Scientist: The target is a four-helix bundle protein, or possibly one domain of it: MYNKNNNFTALIVWQKAHNFVLGVYKITSKFPKEEIYILTSQFRKAAISIPANIAEGYKKSGKKDKIQFYDIAQGSLEECRYYIILSNDLEYGKFEELYQKLEEVSKLLSKYSSTIKNSEF

The starting binder is a nanobody, numbered sequentially along its chain: QVQLQESGGGLEQAGDSLRLSCAASGLTASISVNGWFRQAPGKEREFVAYISSNGGNTYYTNSVKGRFTISRDNAKNTVYLQMNSLKPEDTAVYYCARWEVVKPSSGPRAYYYWGQGTQVTVSS

Modelled complex:
């Protein structure tokens, strides 16, 4: 029971980021074995970093602390965007669906972070 | 056997331009991408720019976007990095890289090739 008494799992942006991670694991399982410690590893690591930093930022009490973690998550998003482009050009799979999931996470994270930054208090 | 040779590195002043070249020989695959990486002293090698085999896709790290341009000349098997508006933080050894993918019946296989590197130094 992953969601019991855990507020970050109620965040839509986290849920979409988690689903993106699952998609990355699925498609990278088909990558050439030579990628295991290179592209496969780096792509999965960057993908995991997105929901992990959203969760950590959610638990911070200060606005500046929250934004710092959300900025790290946004950096990991950009890294994943690169890995999708590269993987597609190497013809490792069909990435349209995964890219749409990434862009949805990117938009949601930007809106959520902006809401926090613009909150008065 | 694929070999990559960088050239065009040197000492420049901030604001100047420089063009790096990466000549390739021994190419064996139809699926490939090329890129440039750089390594500053004491830092890990970092991605700079990449170009797909047909030149249709390019991608740049944020710190060079708008200043650097990657291009290719398939007739010469050469990839270029045009570096404009150079900054001291661009100082690094620049490596060209090539990924080749082949698809035997047992599934895709990937091969990585790197050049020896060329030094770019930008003084303020």
């Amino acid at each position: 029971m992953y969601n019991k008494n855990n507020n970050f799992t109620a965040l839509i942006v986290w849920q979409k980021a988690h689903n993106f991670v699952l998609g990355v694991y699925k498609i990278t399982s088909k990558f050439p074995k030579e990628e295991i410690y290179i592209l496969t590893s780096q792509f999965r690591k960057a993908a995991i970093s997105i929901p992990a930093n959203i969760a950590e930022g959610y638990k911070k009490s200060g606005k500046k602390d929250k934004i710092q973690f959300y900025d790290i998550a946004q950096g990991s998003l950009e890294e994943c965007r690169y890995y999708i482009i590269l993987s597609n050009d190497l013809e490792y799979g069909k990435f349209e669906e995964l890219y749409q999931k990434l862009e949805e996470v990117s938009k949601l994270l930007s809106k959520y972070s902006s809401t926090i930054k613009n909150s008065e208090f | 056997q694929v070999q990559l040779q960088e050239s065009g590195g040197g000492l420049e002043q901030a604001g100047d331009s420089l063009r790096l070249s990466c000549a390739a020989s021994g190419l064996t695959a139809s699926i490939s991408v090329n890129g440039w990486f750089r390594q500053a002293p004491g830092k890990e090698r970092e991605f700079v720019a990449y170009i797909s085999s047909n030149g249709g896709n390019t991608y740049y790290t944020n710190s060079v976007k708008g200043r650097f341009t990657i291009s290719r000349d398939n007739a010469k098997n050469t990839v270029y990095l045009q570096m404009n508006s150079l900054k001291p933080e661009d100082t690094a050894v620049y490596y060209c890289a090539r990924w080749e993918v082949v698809k035997p019946s047992s599934g895709p296989r990937a091969y990585y090739y790197w050049g020896q590197g060329t030094q770019v130094t930008v003084s303020s």

Where does it sit?

Colleague: On a mostly helical patch, where the target's Tyr82, Ile85, Leu86 and Leu90 offer hydrophobic surface beside the acidic Glu34, Glu35, Asp89 and Glu91. All structures and outcomes here are computed, with no experimental check.

Scientist: What does Y50L/A110V do?

Colleague: The modelled interface deteriorates, and the variant has no reliable pose. In the starting binder, CDR2's Tyr50 lies against target Tyr82, Ile85 and Leu86 and hydrogen-bonds to Asp89, a bond leucine's side chain cannot make. CDR3's Ala110 rests on target Pro32, where valine may be too bulky.

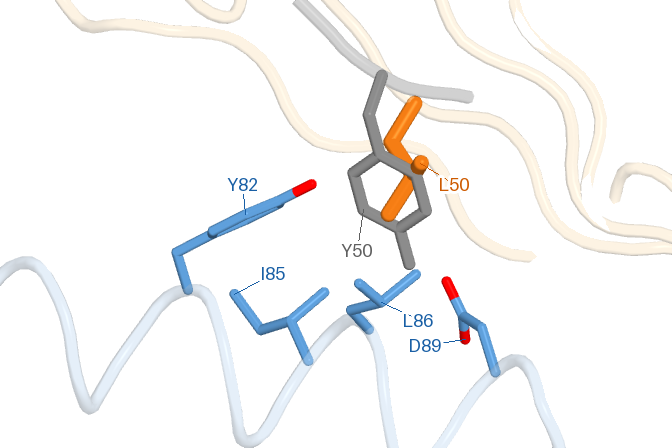
Y50L beside target Tyr82, Ile85, Leu86 and Asp89, with the old side chain gray, the new one orange and the target blue. Throughout, dashed lines are the polar contacts of just the one model drawn; the text goes by what most predictions agree on, which may be fewer bonds.

Scientist: And G55S/P108K?

Colleague: Predicted affinity rises. In CDR2, Ser55 hydrogen-bonds to target Asp89, where glycine had no stable contact. In CDR3, Lys108 trades proline's contact with target Pro32 for a hydrogen bond to the Glu91 backbone, while the binder's Lys103 loses its own bond to that backbone. Either mutation could be responsible, and both enter the parent sequence, the best design so far.

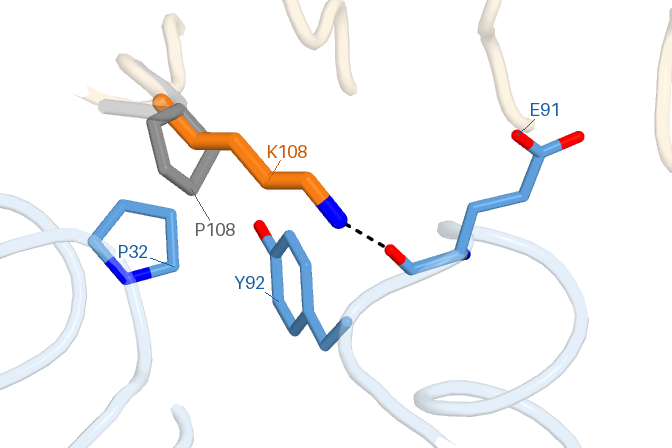
P108K near target Pro32, Glu91 and Tyr92.

Scientist: How does S52D/V101W fare?

Colleague: Predicted affinity falls sharply, and the binder cannot be placed with confidence. CDR2's Ser52 sits against target Asp89, so aspartate would bring like charges together. CDR3's Val101 nestles against target Leu90 and Tyr92, where tryptophan may not fit.

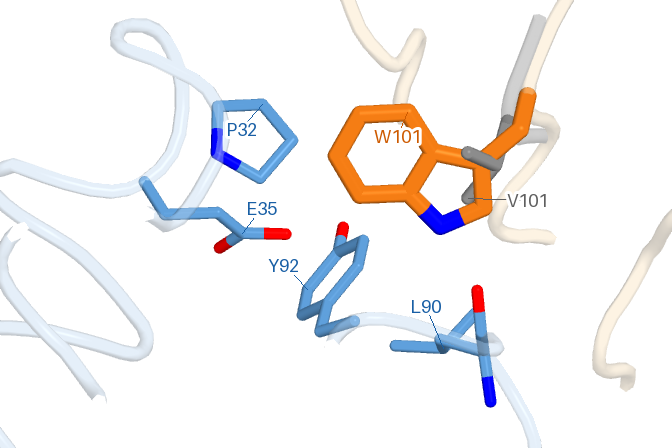
V101W overlaid on the parent's pose, with target Pro32, Glu35, Leu90 and Tyr92.

Scientist: What about S55Y/R109Y?

Colleague: That pair is computed to be strongly unfavorable, leaving the pose uncertain. It replaces the small serine bonded to target Asp89 with a large ring, and removes the charge behind the salt bridge from CDR3's Arg109 to target Glu34.

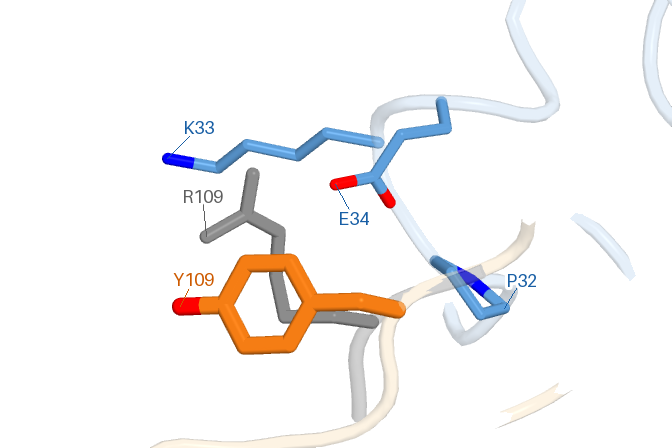
R109Y near target Pro32, Lys33 and Glu34.

Scientist: And I31K/V101T?

Colleague: It is predicted to weaken binding greatly, and no dependable pose emerges. CDR1's Ile31 touches target Leu90 and Glu91, and Val101 also covers Leu90. Both replacements are more polar, which probably suits that leucine poorly.

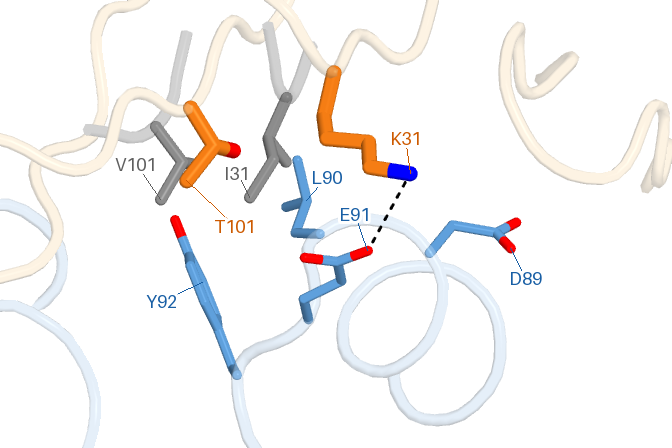
I31K/V101T with target Asp89, Leu90, Glu91 and Tyr92.

Scientist: What happens with Y59A?

Colleague: Predicted affinity is lower, and the binder's placement becomes unclear. CDR2's Tyr59 lies across target Tyr82 and Ile85. Alanine is presumably too short to cover them, and this single mutation suggests the ring matters.

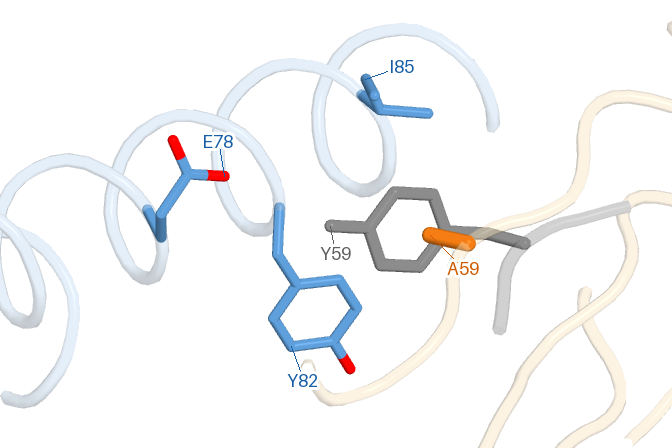
Y59A with target Glu78, Tyr82 and Ile85.

Scientist: How about N54S/K108F/Y112D?

Colleague: The modelled interface deteriorates badly, with no trustworthy pose. CDR2's Asn54 only grazes target Glu91, but phenylalanine cannot supply lysine's side-chain bond to that residue's backbone. CDR3's Tyr112 contacts target Ile38 and hydrogen-bonds to Glu35, which would likely repel aspartate.

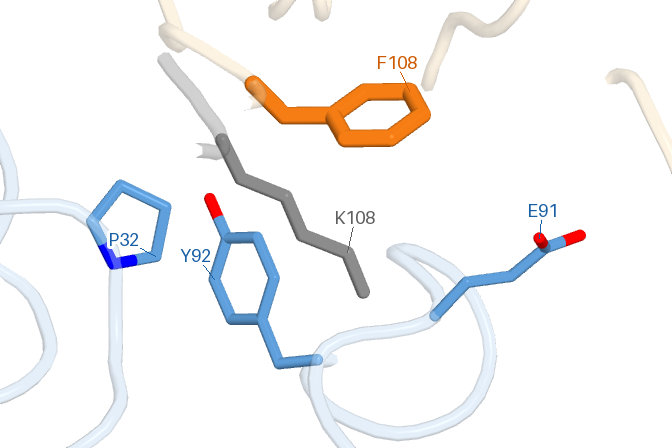
K108F superimposed on the parent's pose, with target Pro32, Glu91 and Tyr92.

Scientist: And V33N/V101I/R109A?

Colleague: Predicted affinity is much lower, and the pose is unresolved. CDR1's Val33 meets target Leu86 and Leu90, poor partners for polar asparagine, and Ala109 cannot form the salt bridge to target Glu34. Ile101 is a conservative change, but its effect cannot be separated from theirs.

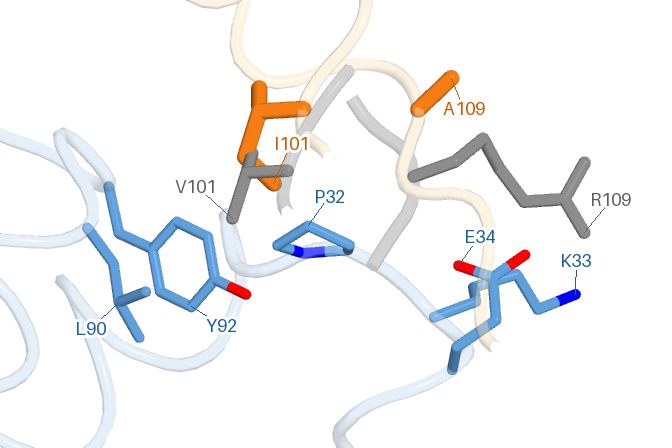
V101I/R109A with target Pro32, Lys33, Glu34, Leu90 and Tyr92.

Scientist: What does R109N do alone?

Colleague: It is predicted to weaken binding, and the binder has no settled position. Arginine sits near the like charge of target Lys33, yet its reach and salt bridge to Glu34 apparently outweigh that cost. Asparagine is short and neutral.

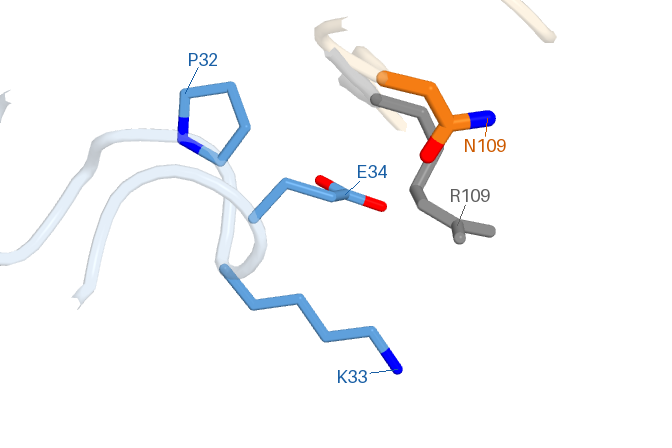
R109N beside target Pro32, Lys33 and Glu34.

Scientist: And W99I?

Colleague: The modelled interface improves. Both tryptophan and isoleucine at this CDR3 position contact target Leu90, so the contacts don't explain the gain. Perhaps the smaller side chain fits more easily. Ile99 joins the parent sequence.

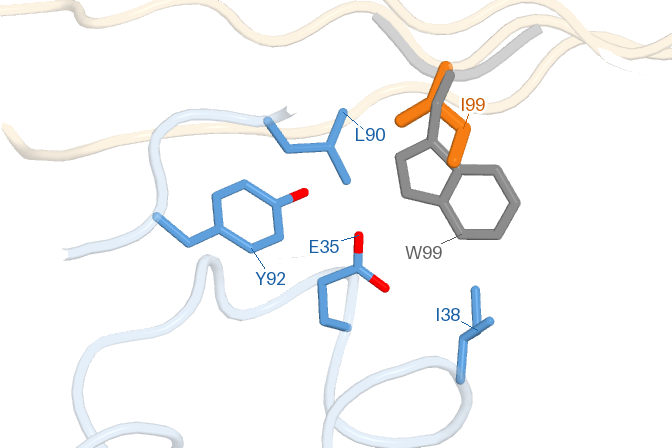
W99I with target Glu35, Ile38, Leu90 and Tyr92.

Scientist: What comes of I31K/Y50I?

Colleague: Predicted affinity falls steeply, without a credible pose. In the current parent, Tyr50 lies against target Tyr82, Leu86 and Asp89, hydrogen-bonding to Asp89 and the Leu86 backbone. Isoleucine has neither the ring nor the hydroxyl, and Lys31 again puts a charge by target Leu90.

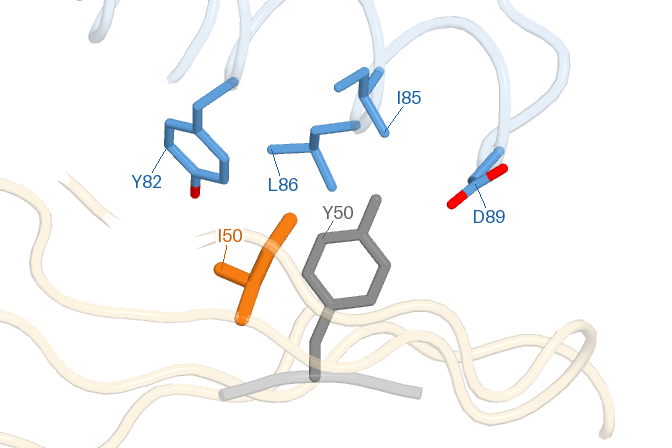
Y50I with target Tyr82, Ile85, Leu86 and Asp89.

Scientist: And Y59L/R109Q?

Colleague: This is computed to be unfavorable. Leu59 keeps tyrosine's contacts with target Tyr82 and Ile85, but Gln109 only brushes Glu34, and the binder's Ala110 loses contact with target Pro32. The missing salt bridge is a plausible cause, consistent with R109N, though leucine may contribute.

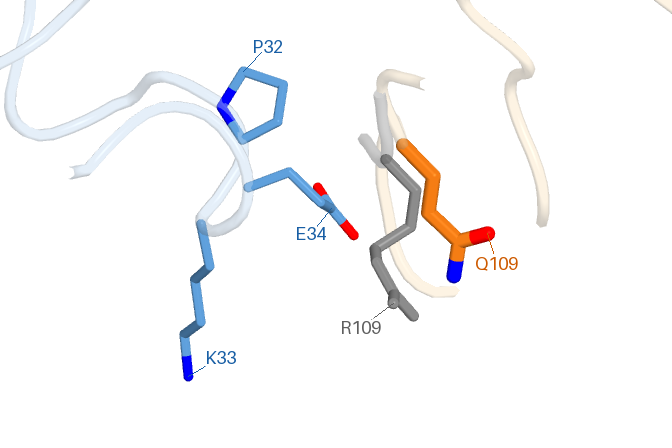
R109Q near target Pro32, Lys33 and Glu34.

Scientist: How does V33H/Y59M/A110E do?

Colleague: Predicted affinity is far lower, and the docking is uncertain. His33 brings a polar ring to the target's Leu86 and Leu90, and Met59 removes the ring beside Tyr82. The backbone of Ala110 hydrogen-bonds to target Glu34, so glutamate there would add negative charge beside an acid.

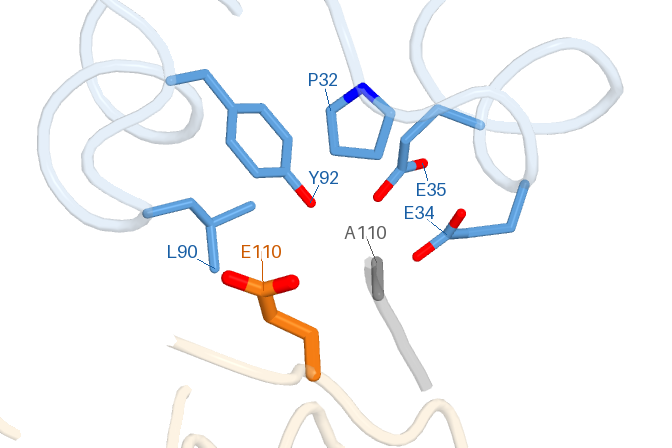
A110E with target Pro32, Glu34, Glu35, Leu90 and Tyr92.

Scientist: What about N57I?

Colleague: Predicted affinity falls. CDR2's Asn57 hydrogen-bonds to target Asp89, whereas isoleucine makes only a glancing contact. That carboxylate seems to need a polar partner here.

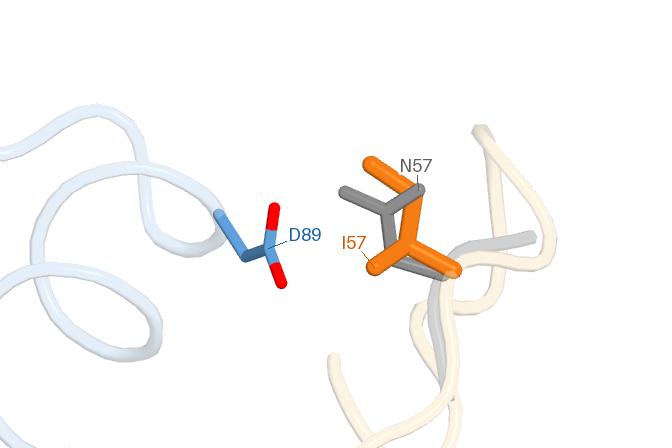
N57I beside target Asp89.

Scientist: And Y50I/K108N/A110H?

Colleague: The combination is computed to be highly unfavorable, with no convincing placement. Tyr50's hydroxyl disappears again, Asn108 may be too short to reach the target's Glu91 backbone, and His110 could crowd target Pro32.

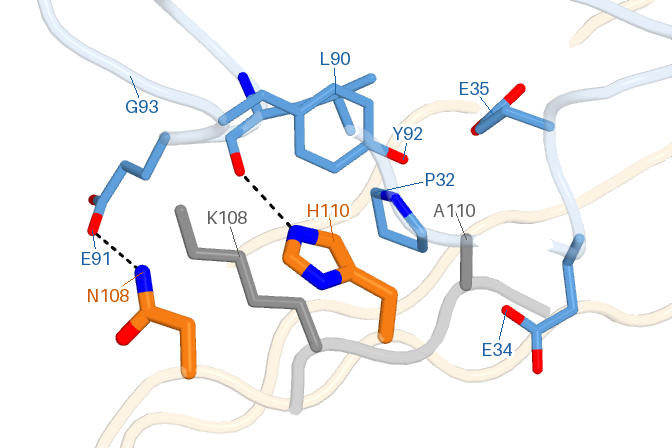
A110H/K108N with target Pro32, Glu34, Glu35, Leu90, Glu91, Tyr92 and Gly93.

Scientist: What does A29S/S32A/N34T do?

Colleague: Predicted affinity is higher, and all three CDR1 mutations are kept. None of the original residues contacts the target consistently, and of the new ones only Ala32 grazes target Leu90. The binder's Ser55 even loses its bond to target Asp89. The contacts leave the gain unexplained, though a change in loop shape is possible.

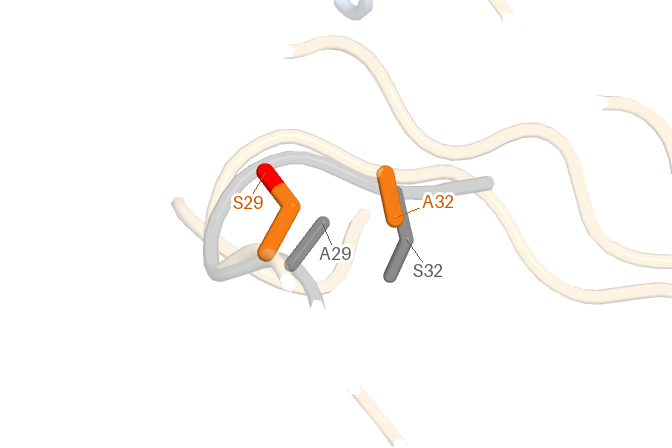
S32A and A29S, with no target residue near enough to be drawn.

Scientist: Which design comes out best overall?

Colleague: That one, carrying A29S/S32A/N34T/G55S/W99I/P108K. Its predicted affinity is far higher than at the start, although confidence in the modelled interface is only moderate. Its sequence is: QVQLQESGGGLEQAGDSLRLSCAASGLTSSIAVTGWFRQAPGKEREFVAYISSNSGNTYYTNSVKGRFTISRDNAKNTVYLQMNSLKPEDTAVYYCARIEVVKPSSGKRAYYYWGQGTQVTVSS

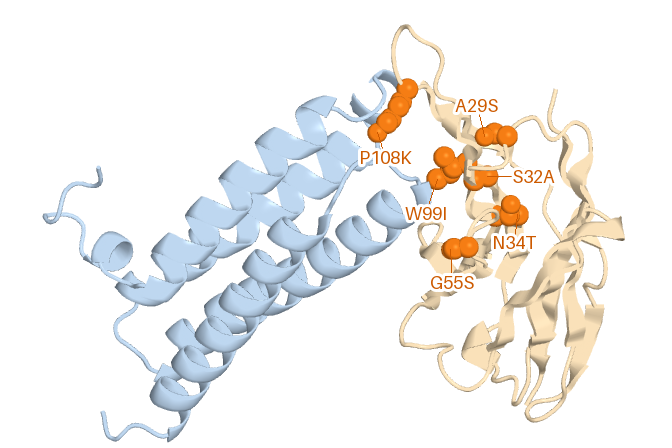
The final complex, with the target pale blue, the binder pale orange and the side chains that differ from the start as orange spheres.

Scientist: So what does this target want from a binder?

Colleague: The predictions favor a hydrophobic center with polar partners around it. The binder's Ile31, Val33, Ile99 and Val101 cover target Leu90 with compact aliphatic side chains, while framework Phe47 joins Tyr50 and Tyr59 against target Tyr82. Tyr50 and Asn57 hydrogen-bond to target Asp89, and Tyr112 to Glu35. Arg109 and Lys103 form salt bridges to target Glu34 and Glu91, and Lys108 bonds to the backbone of Glu91 and Tyr92.

The clearest evidence, from single mutations, favors arginine at binder position 109, asparagine over isoleucine at 57, tyrosine over alanine at 59, and isoleucine over tryptophan at 99. More tentatively, since these changes came in combinations, the predictions argue against removing Tyr50, enlarging Ala110, making the Leu90 contacts polar, or placing acids beside the target's own.